# A nanobody against a bacterial ArsR-type protein

The target is a bacterial HTH arsR-type domain-containing protein, possibly just one domain of it: MEVKVSSSPFGGRTRTRALLALRLLGESYPRELARLLEAPLSGVQKALASLERDGLVAARSLGRTRVFRIEPRYFAFDALQRFLERLAEPEADLRARVAALRRRPRRTGKPL

The starting binder is a nanobody: QVQLQESGGGLVQAGDSLRLSCAASGRTSSIGATGWFRQAPGKEREFVAGIERILGITHYADFVKGRFTISRDNVKNTVYLQMNSLKPEDTAVYYCAAMIFNYPPDRPEYYDYWGQGTQVTVSS

Co-folded model of the target and the binder:
């Protein structure tokens, strides 16, 4: 029996790429993720809502915006973080786009 | 659970170099970023440098002025602080710290795990 590695192990491409982006960024909001992933905002919002229902991401409110991060209470959080790190290794474009974002001055804000 | 152990501190002369190491053990894949802080007697703990685990993006306090370099080896789960051109005012206890998420690196309250510290003393 042959075992094949899926490029979207979390169901959909947008779901998987949203998790990869959050692993790299720490936290983010839907419009930023949509720009970063070059994906429709509605698709990103749908993916994040689905990931939240599955307990893989957590949200908090920051003004009128919901900010997301990988759920630290996920029972296999360390394993998930390690897997996402490995899955992100070949994502050269995504990694470059995150690095470019980091070089800009960050606004003052408290984490969750 | 993550445990951090600093090493490489000591007594040196002004102008010398030292390399500090921070070895992480436990659930190290949970780490988002690692930083170095320092505290001189009677002073507040202050940020020195930080590095993100995956992308290797670095951050430095202004007083570093290119004298210190932070780096990491994710295979060994170790972060290094190369300190060149040391001055007597660099004398402090140096602490390694790790945070789960990549929050702004210069606030000690964002760090979830801390080492015990290593003394660096720079004589004139």

Numbering is sequential along each chain, with no antibody scheme. The site on the target includes helical residues such as Arg23, Leu24, Phe77, Glu85 and the stretch from Arg95 to Arg103, along with Arg69 on a strand and the C-terminal tail. All three of the nanobody's binding loops, CDR1 to CDR3, reach it.

Nothing here is measured: every structure and binding effect is a computed prediction. Each design makes one replacement in the nanobody and is compared with the parent, the best design up to that point.

## CDR3 and its surroundings

We begin with leucine in place of Phe101, whose ring rests against the target's Gly26, Arg69, Pro72 and Phe77. My read of the prediction is a probable loss in affinity. Leucine keeps only Arg69, so this patch seems to need a broad ring as well as hydrophobicity.

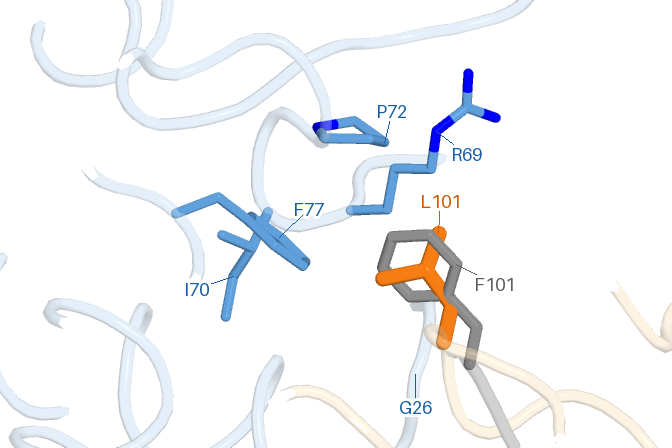
Leucine in place of Phe101 near Gly26, Arg69, Pro72 and Phe77, with the old side chain gray, the new one orange and target residues blue, as in all close-ups. Throughout, dashed lines are the polar contacts of just the one model drawn; only those that persist from model to model count as bonds in the text.

Next comes aspartate in place of Asn102, which hydrogen-bonds to the backbone of target Leu24. The predicted effect on binding is unfavorable. That bond gives way to a backbone bond with target Arg102, and CDR1 loses backbone bonds to target Asp78. A likely cause is that aspartate lacks asparagine's hydrogen-donating amide.

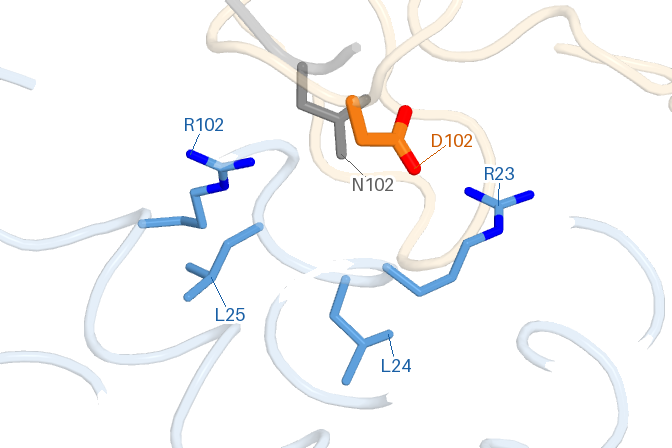
Aspartate in place of Asn102, near target Arg23, Leu24, Leu25 and Arg102.

Methionine in place of the binder's Arg107 changes a CDR3 residue with no steady hold on the target. It is worth a look because it is predicted to impair binding. Methionine makes no steady contact either, and although CDR1 loosens at target Phe77 and Asp78, the contacts do not reveal why.

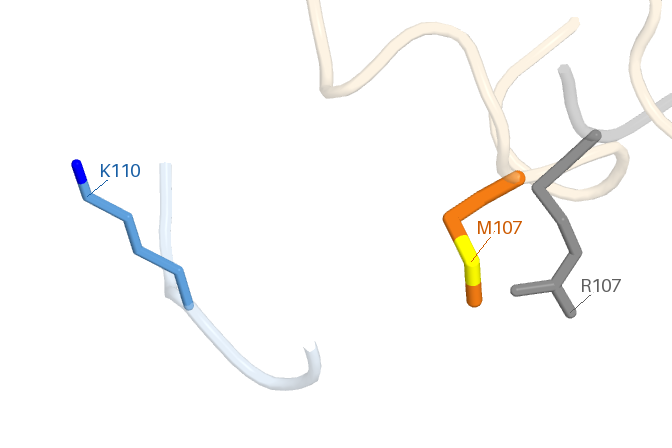
Methionine in place of Arg107, with target Lys110.

Glycine in place of Phe101 removes the ring that meets target Gly26, Arg69, Pro72 and Phe77. I read the prediction as a large loss in affinity. The nanobody can no longer be placed reliably, which, together with the leucine design, suggests that this ring is an anchor.

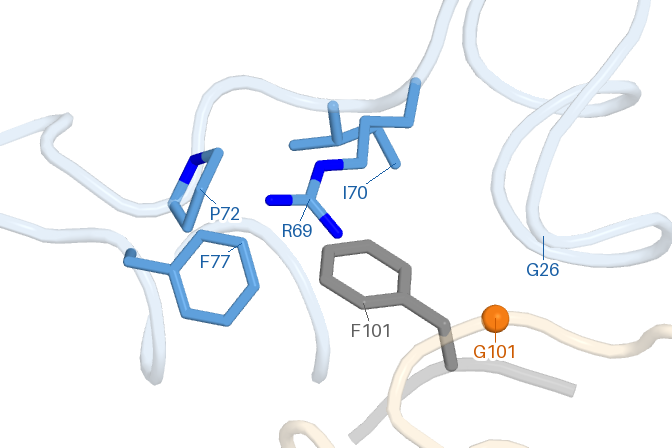
Glycine in place of Phe101, near target Gly26, Arg69, Pro72 and Phe77.

Isoleucine in place of Pro104 alters another CDR3 residue without a lasting target contact. For predicted binding, there is essentially no effect. Isoleucine leans on target Arg106 while the binder's Arg53 loses its packing against target Glu85, so an added contact need not be a net gain. The starting nanobody remains the parent.

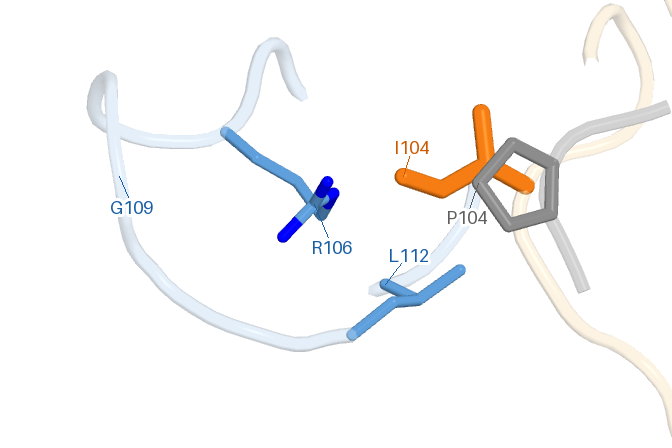
Isoleucine in place of Pro104, near target Arg106, Gly109 and Leu112.

## The target's helices and tail

In CDR2, phenylalanine in place of Ile57 enlarges a side chain lying against target Ala99 and Arg102. The replacement is instructive because it weakens predicted binding. The ring touches the same residues, while binder Arg53 loses its packing with target Glu85. Perhaps the extra bulk nudges the loop without reaching new surface.

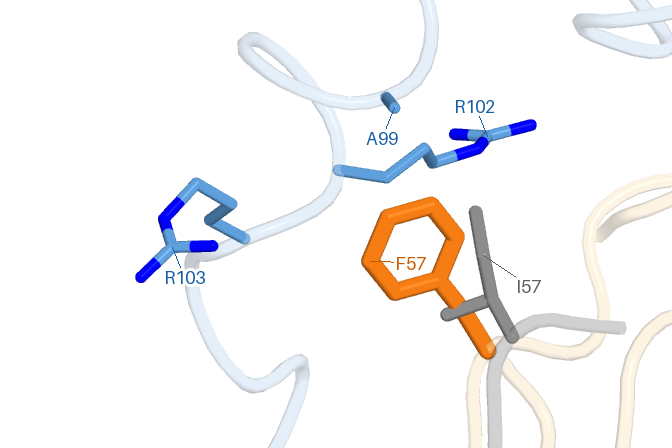
Phenylalanine in place of Ile57, near target Ala99, Arg102 and Arg103.

Glycine in place of Ile54 takes away a CDR2 side chain nestled among target Arg23, Leu24 and Glu85. My reading is a large drop in predicted affinity. No trustworthy binding position emerges, probably because isoleucine supplies essential nonpolar contact with Leu24 and the carbon stems of the charged residues.

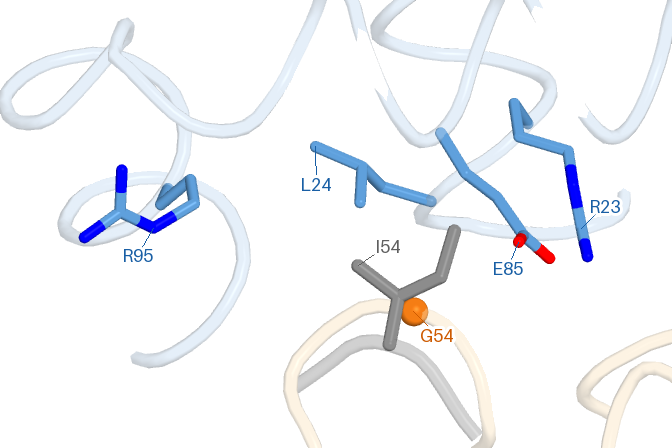
Glycine in place of Ile54, near target Arg23, Leu24, Glu85 and Arg95.

Back in CDR3, asparagine in place of Pro104 puts a polar group where proline has no steady partner. The predicted effect is favorable, and this design becomes the parent. Asparagine only grazes the target's tail from Arg107 to Lys110, so the contacts hardly explain the gain. Since isoleucine makes no difference, removing proline is apparently not enough; polarity may matter.

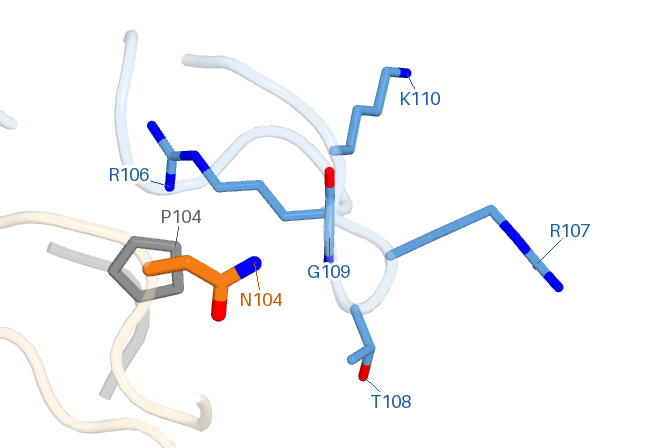
Asparagine in place of Pro104, beside the target's tail from Arg106 to Lys110.

Glycine in place of Leu55 strips a CDR2 side chain from target Leu24, Arg95, Val98 and Ala99. It deserves attention because it is predicted to impair binding severely. The modelled complex becomes uncertain, suggesting that this largely hydrophobic patch has to be filled.

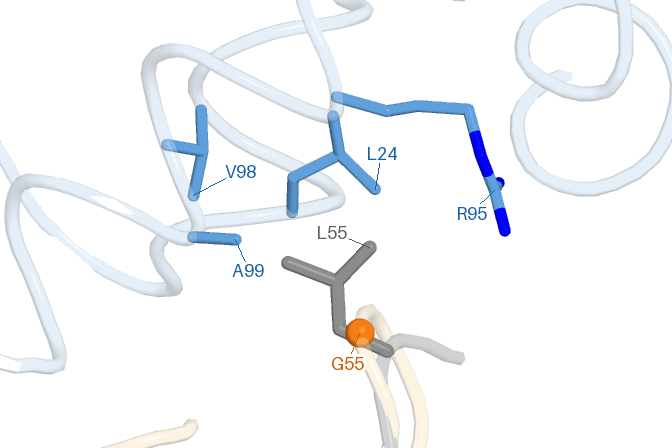
Glycine in place of Leu55, laid onto the parent's pose, near target Leu24, Arg95, Val98 and Ala99.

Tryptophan in place of Asn102 exchanges the amide bonded to the backbone of target Leu24 for a large ring system. Here my read of the prediction is a large loss in affinity. There is no reliable pose to inspect, but a space suited to a small polar group may simply be too tight.

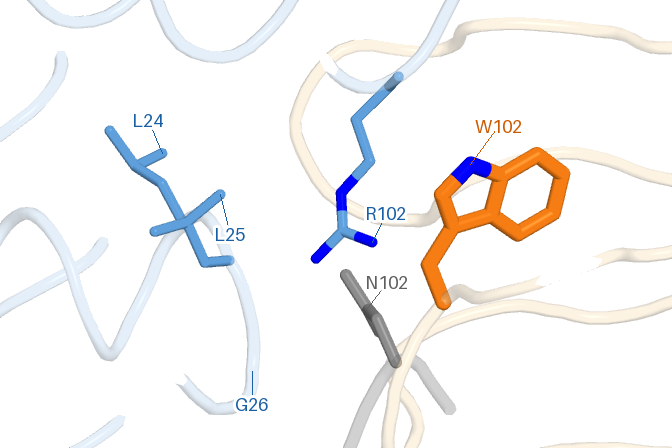
Tryptophan in place of Asn102, near target Leu24, Leu25, Gly26 and Arg102.

## Around the target's Arg102

In CDR1, tyrosine in place of Gly32 adds a ring where the parent only brushes target Arg23. The predicted effect is strongly unfavorable. Tyrosine reaches target Leu25 and Gly26 and hydrogen-bonds to Arg102, but the nanobody shifts: its Ile100 leaves target Phe77, and its Phe101 leaves Gly26 and Pro72. The ring appears to act as a wedge.

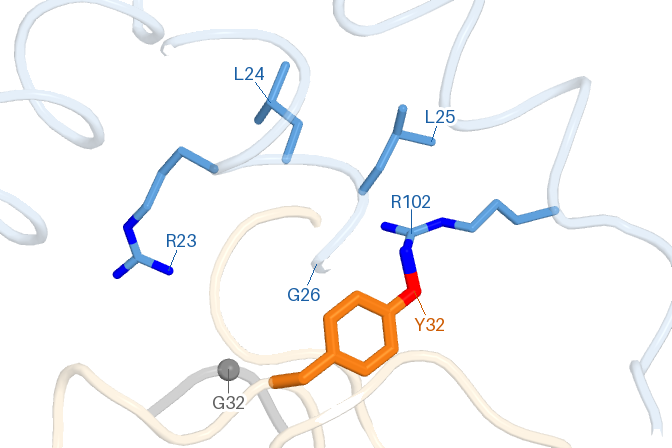
Tyrosine in place of Gly32, near target Arg23, Leu25, Gly26 and Arg102.

Aspartate in place of Glu52 shortens the CDR2 acid that forms a salt bridge with target Arg102. It is worth a look because it greatly improves predicted binding, and it joins Asn104 in the new parent. The bridge survives, binder Ile57 reaches target Arg103, and binder His59 bonds to the backbone of Arg102. Binder Asn102 gives up its bond to target Leu24 and settles against Arg102. The shorter acid plausibly draws this part of the target closer.

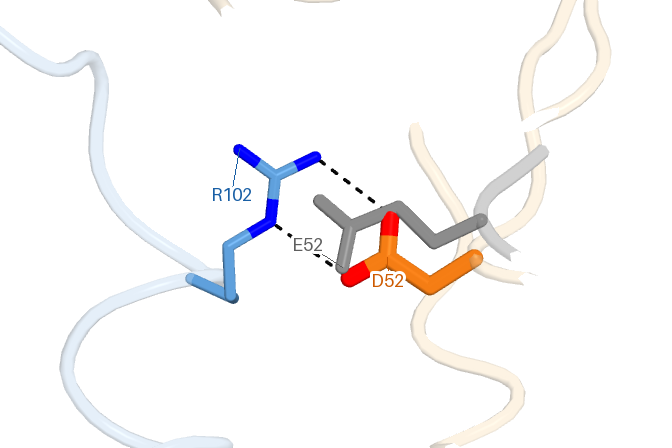
Aspartate in place of Glu52, with target Arg102.

Glycine in place of Asp52 removes the acid paired with target Arg102. I take the prediction as a large loss in affinity. The nanobody has no dependable placement, consistent with the salt bridge holding this region together.

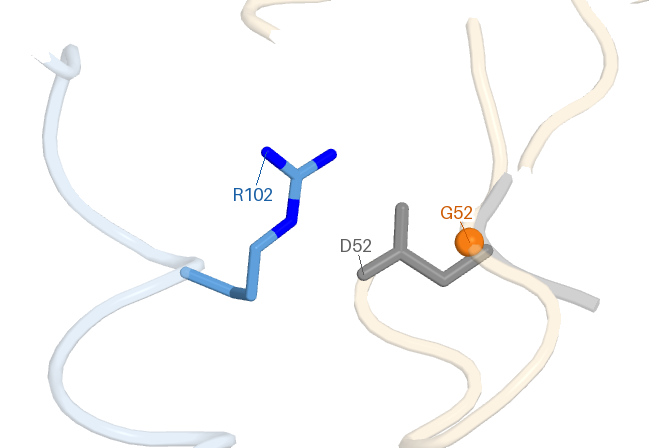
Glycine in place of Asp52, laid onto the parent's pose, with target Arg102.

Phenylalanine in place of Leu55 offers a larger hydrophobe to target Leu24, Arg95, Val98 and Ala99. For predicted binding, this is very unfavorable. The ring trades Leu24 for Arg102, and the binder's Tyr103 and Tyr110 lose contacts with the target's tail. With glycine also faring poorly, the patch seems to select for leucine's size and shape.

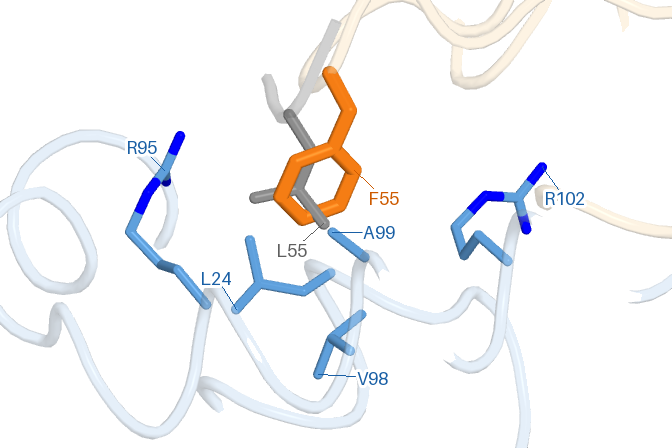
Phenylalanine in place of Leu55, near target Leu24, Arg95, Val98, Ala99 and Arg102.

## Across the target's arginine-rich face

Aspartate in place of Ser30 brings a charge to a CDR1 position that touches target Phe77. It is informative because it sharply impairs predicted binding. Aspartate forms a salt bridge with target Arg69, but the nanobody moves and its Asp52 loses the bridge to target Arg102. The new pairing seems to come at the cost of a more valuable one.

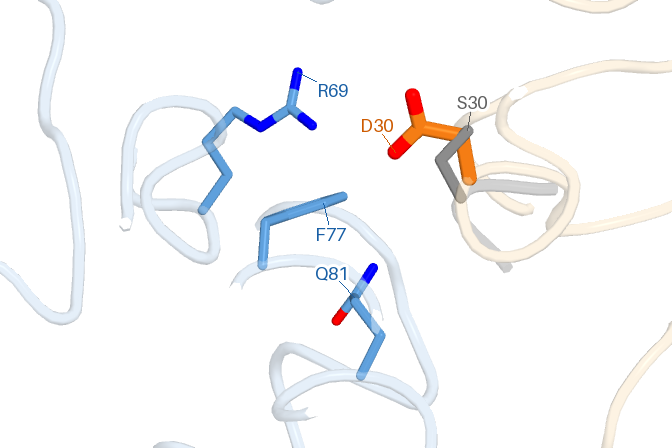
Aspartate in place of Ser30, with the old binder laid onto the new pose, near target Arg69, Phe77 and Gln81.

Asparagine in place of Asp52 keeps the size of the side chain bridging to target Arg102 but removes its charge. My read is a large loss in predicted affinity. As with glycine, no convincing pose is found, which points to the negative charge itself as the requirement.

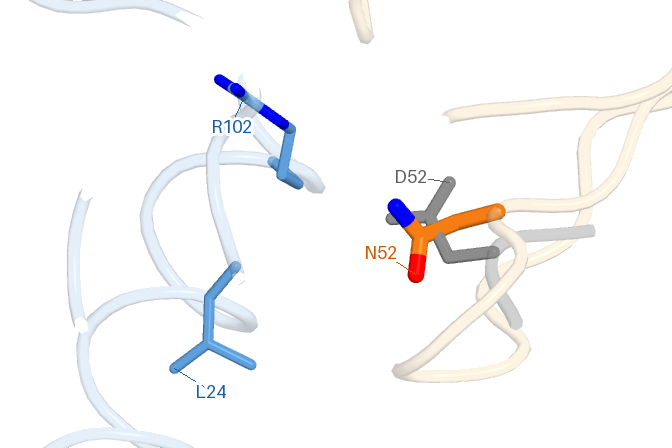
Asparagine in place of Asp52, near target Leu24 and Arg102.

Tyrosine in place of Ile54 sets an aromatic ring where isoleucine meets target Arg23, Leu24 and Glu85. The predicted effect is highly unfavorable. The binding position becomes uncertain, as it does with glycine, so this space probably needs filling but cannot take a long ring.

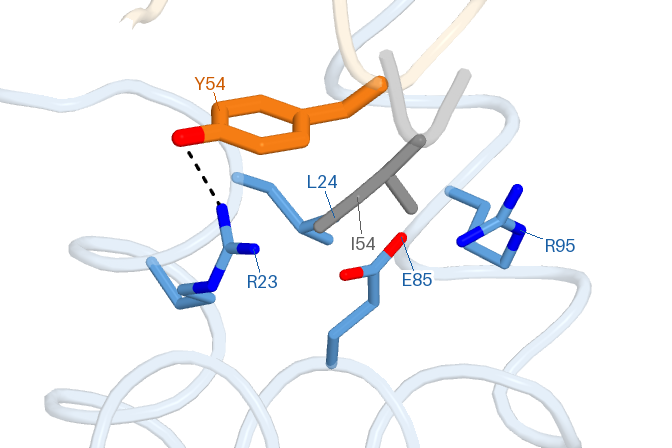
Tyrosine in place of Ile54, near target Arg23, Leu24, Glu85 and Arg95.

Threonine in place of Tyr103 shortens a CDR3 residue that lies against target Glu27, Gly109 and Lys110, hydrogen-bonds to Arg69 and makes a backbone bond with Arg102. It merits a look because it weakens predicted binding. Threonine only skims target Glu27, Arg102 and Thr108, and binder Ile57, His59 and Asn104 lose contacts too. It keeps a hydroxyl but probably lacks the reach to use it.

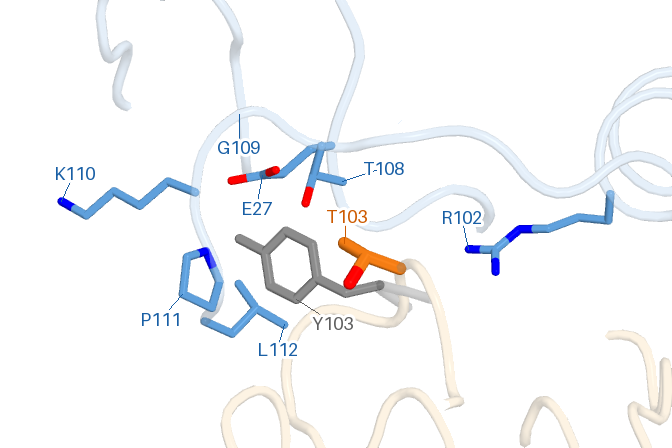
Threonine in place of Tyr103, near target Glu27, Arg102 and the tail from Thr108 to Leu112.

Aspartate in place of Asn102 returns in the current parent, where asparagine rests against target Arg102 and shares a backbone hydrogen bond with it. I read the prediction as a large loss in affinity. Aspartate gains a salt bridge to Arg102, yet its own backbone bond to that residue disappears, as does that of binder Tyr103. Aspartate loses on both parents, suggesting that this position prefers a neutral amide even beside an arginine.

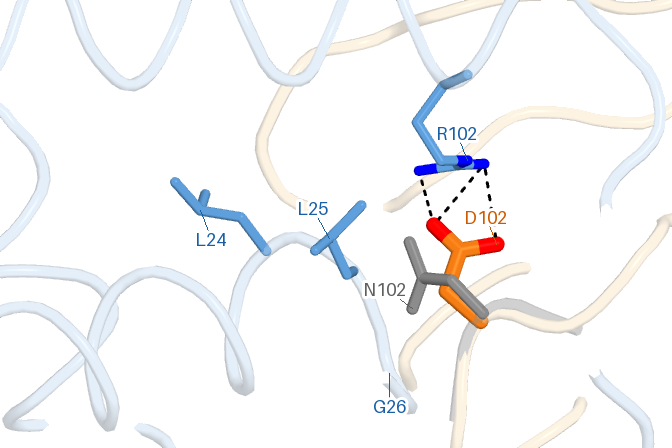
Aspartate in place of Asn102, near target Leu24, Leu25, Gly26 and Arg102.

## What this target wants from a binder

The best design carries aspartate in place of Glu52 and asparagine in place of Pro104. It is predicted to bind far better than the starting nanobody, with a confidently modelled interface in which Asn104 hydrogen-bonds to the backbone of target Arg106.

Its sequence is: QVQLQESGGGLVQAGDSLRLSCAASGRTSSIGATGWFRQAPGKEREFVAGIDRILGITHYADFVKGRFTISRDNVKNTVYLQMNSLKPEDTAVYYCAAMIFNYNPDRPEYYDYWGQGTQVTVSS

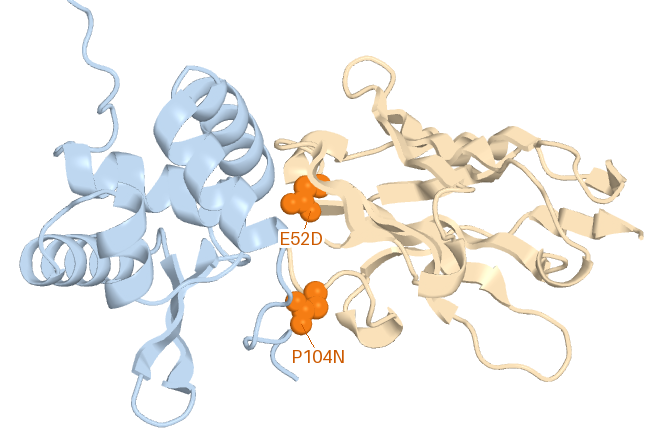
The whole final complex, with the target pale blue, the binder pale orange and the side chains that differ from the start as orange spheres.

In CDR2, the predictions favor a short acid at position 52, paired with target Arg102. Around it they favor medium-sized aliphatic side chains: Ile54 against target Arg23, Leu24 and Glu85, Leu55 in the patch around Leu24 and Val98, and Ile57 beside Ala99.

In CDR3, they favor aromatic rings at Phe101, against target Pro72 and Phe77, and at Tyr103, reaching Arg69 and the tail. Asparagine is the preferred residue among those tried at 102 and 104, and the binder's Arg107 is best kept despite having no steady contact.

The predictions argue against trimming the anchors, neutralizing Asp52, or putting rings at binder positions 32, 54, 55, 57 and 102. They also discourage adding acids merely because the target is rich in arginine: at positions 30 and 102, new salt bridges come with lost contacts and weaker predicted binding.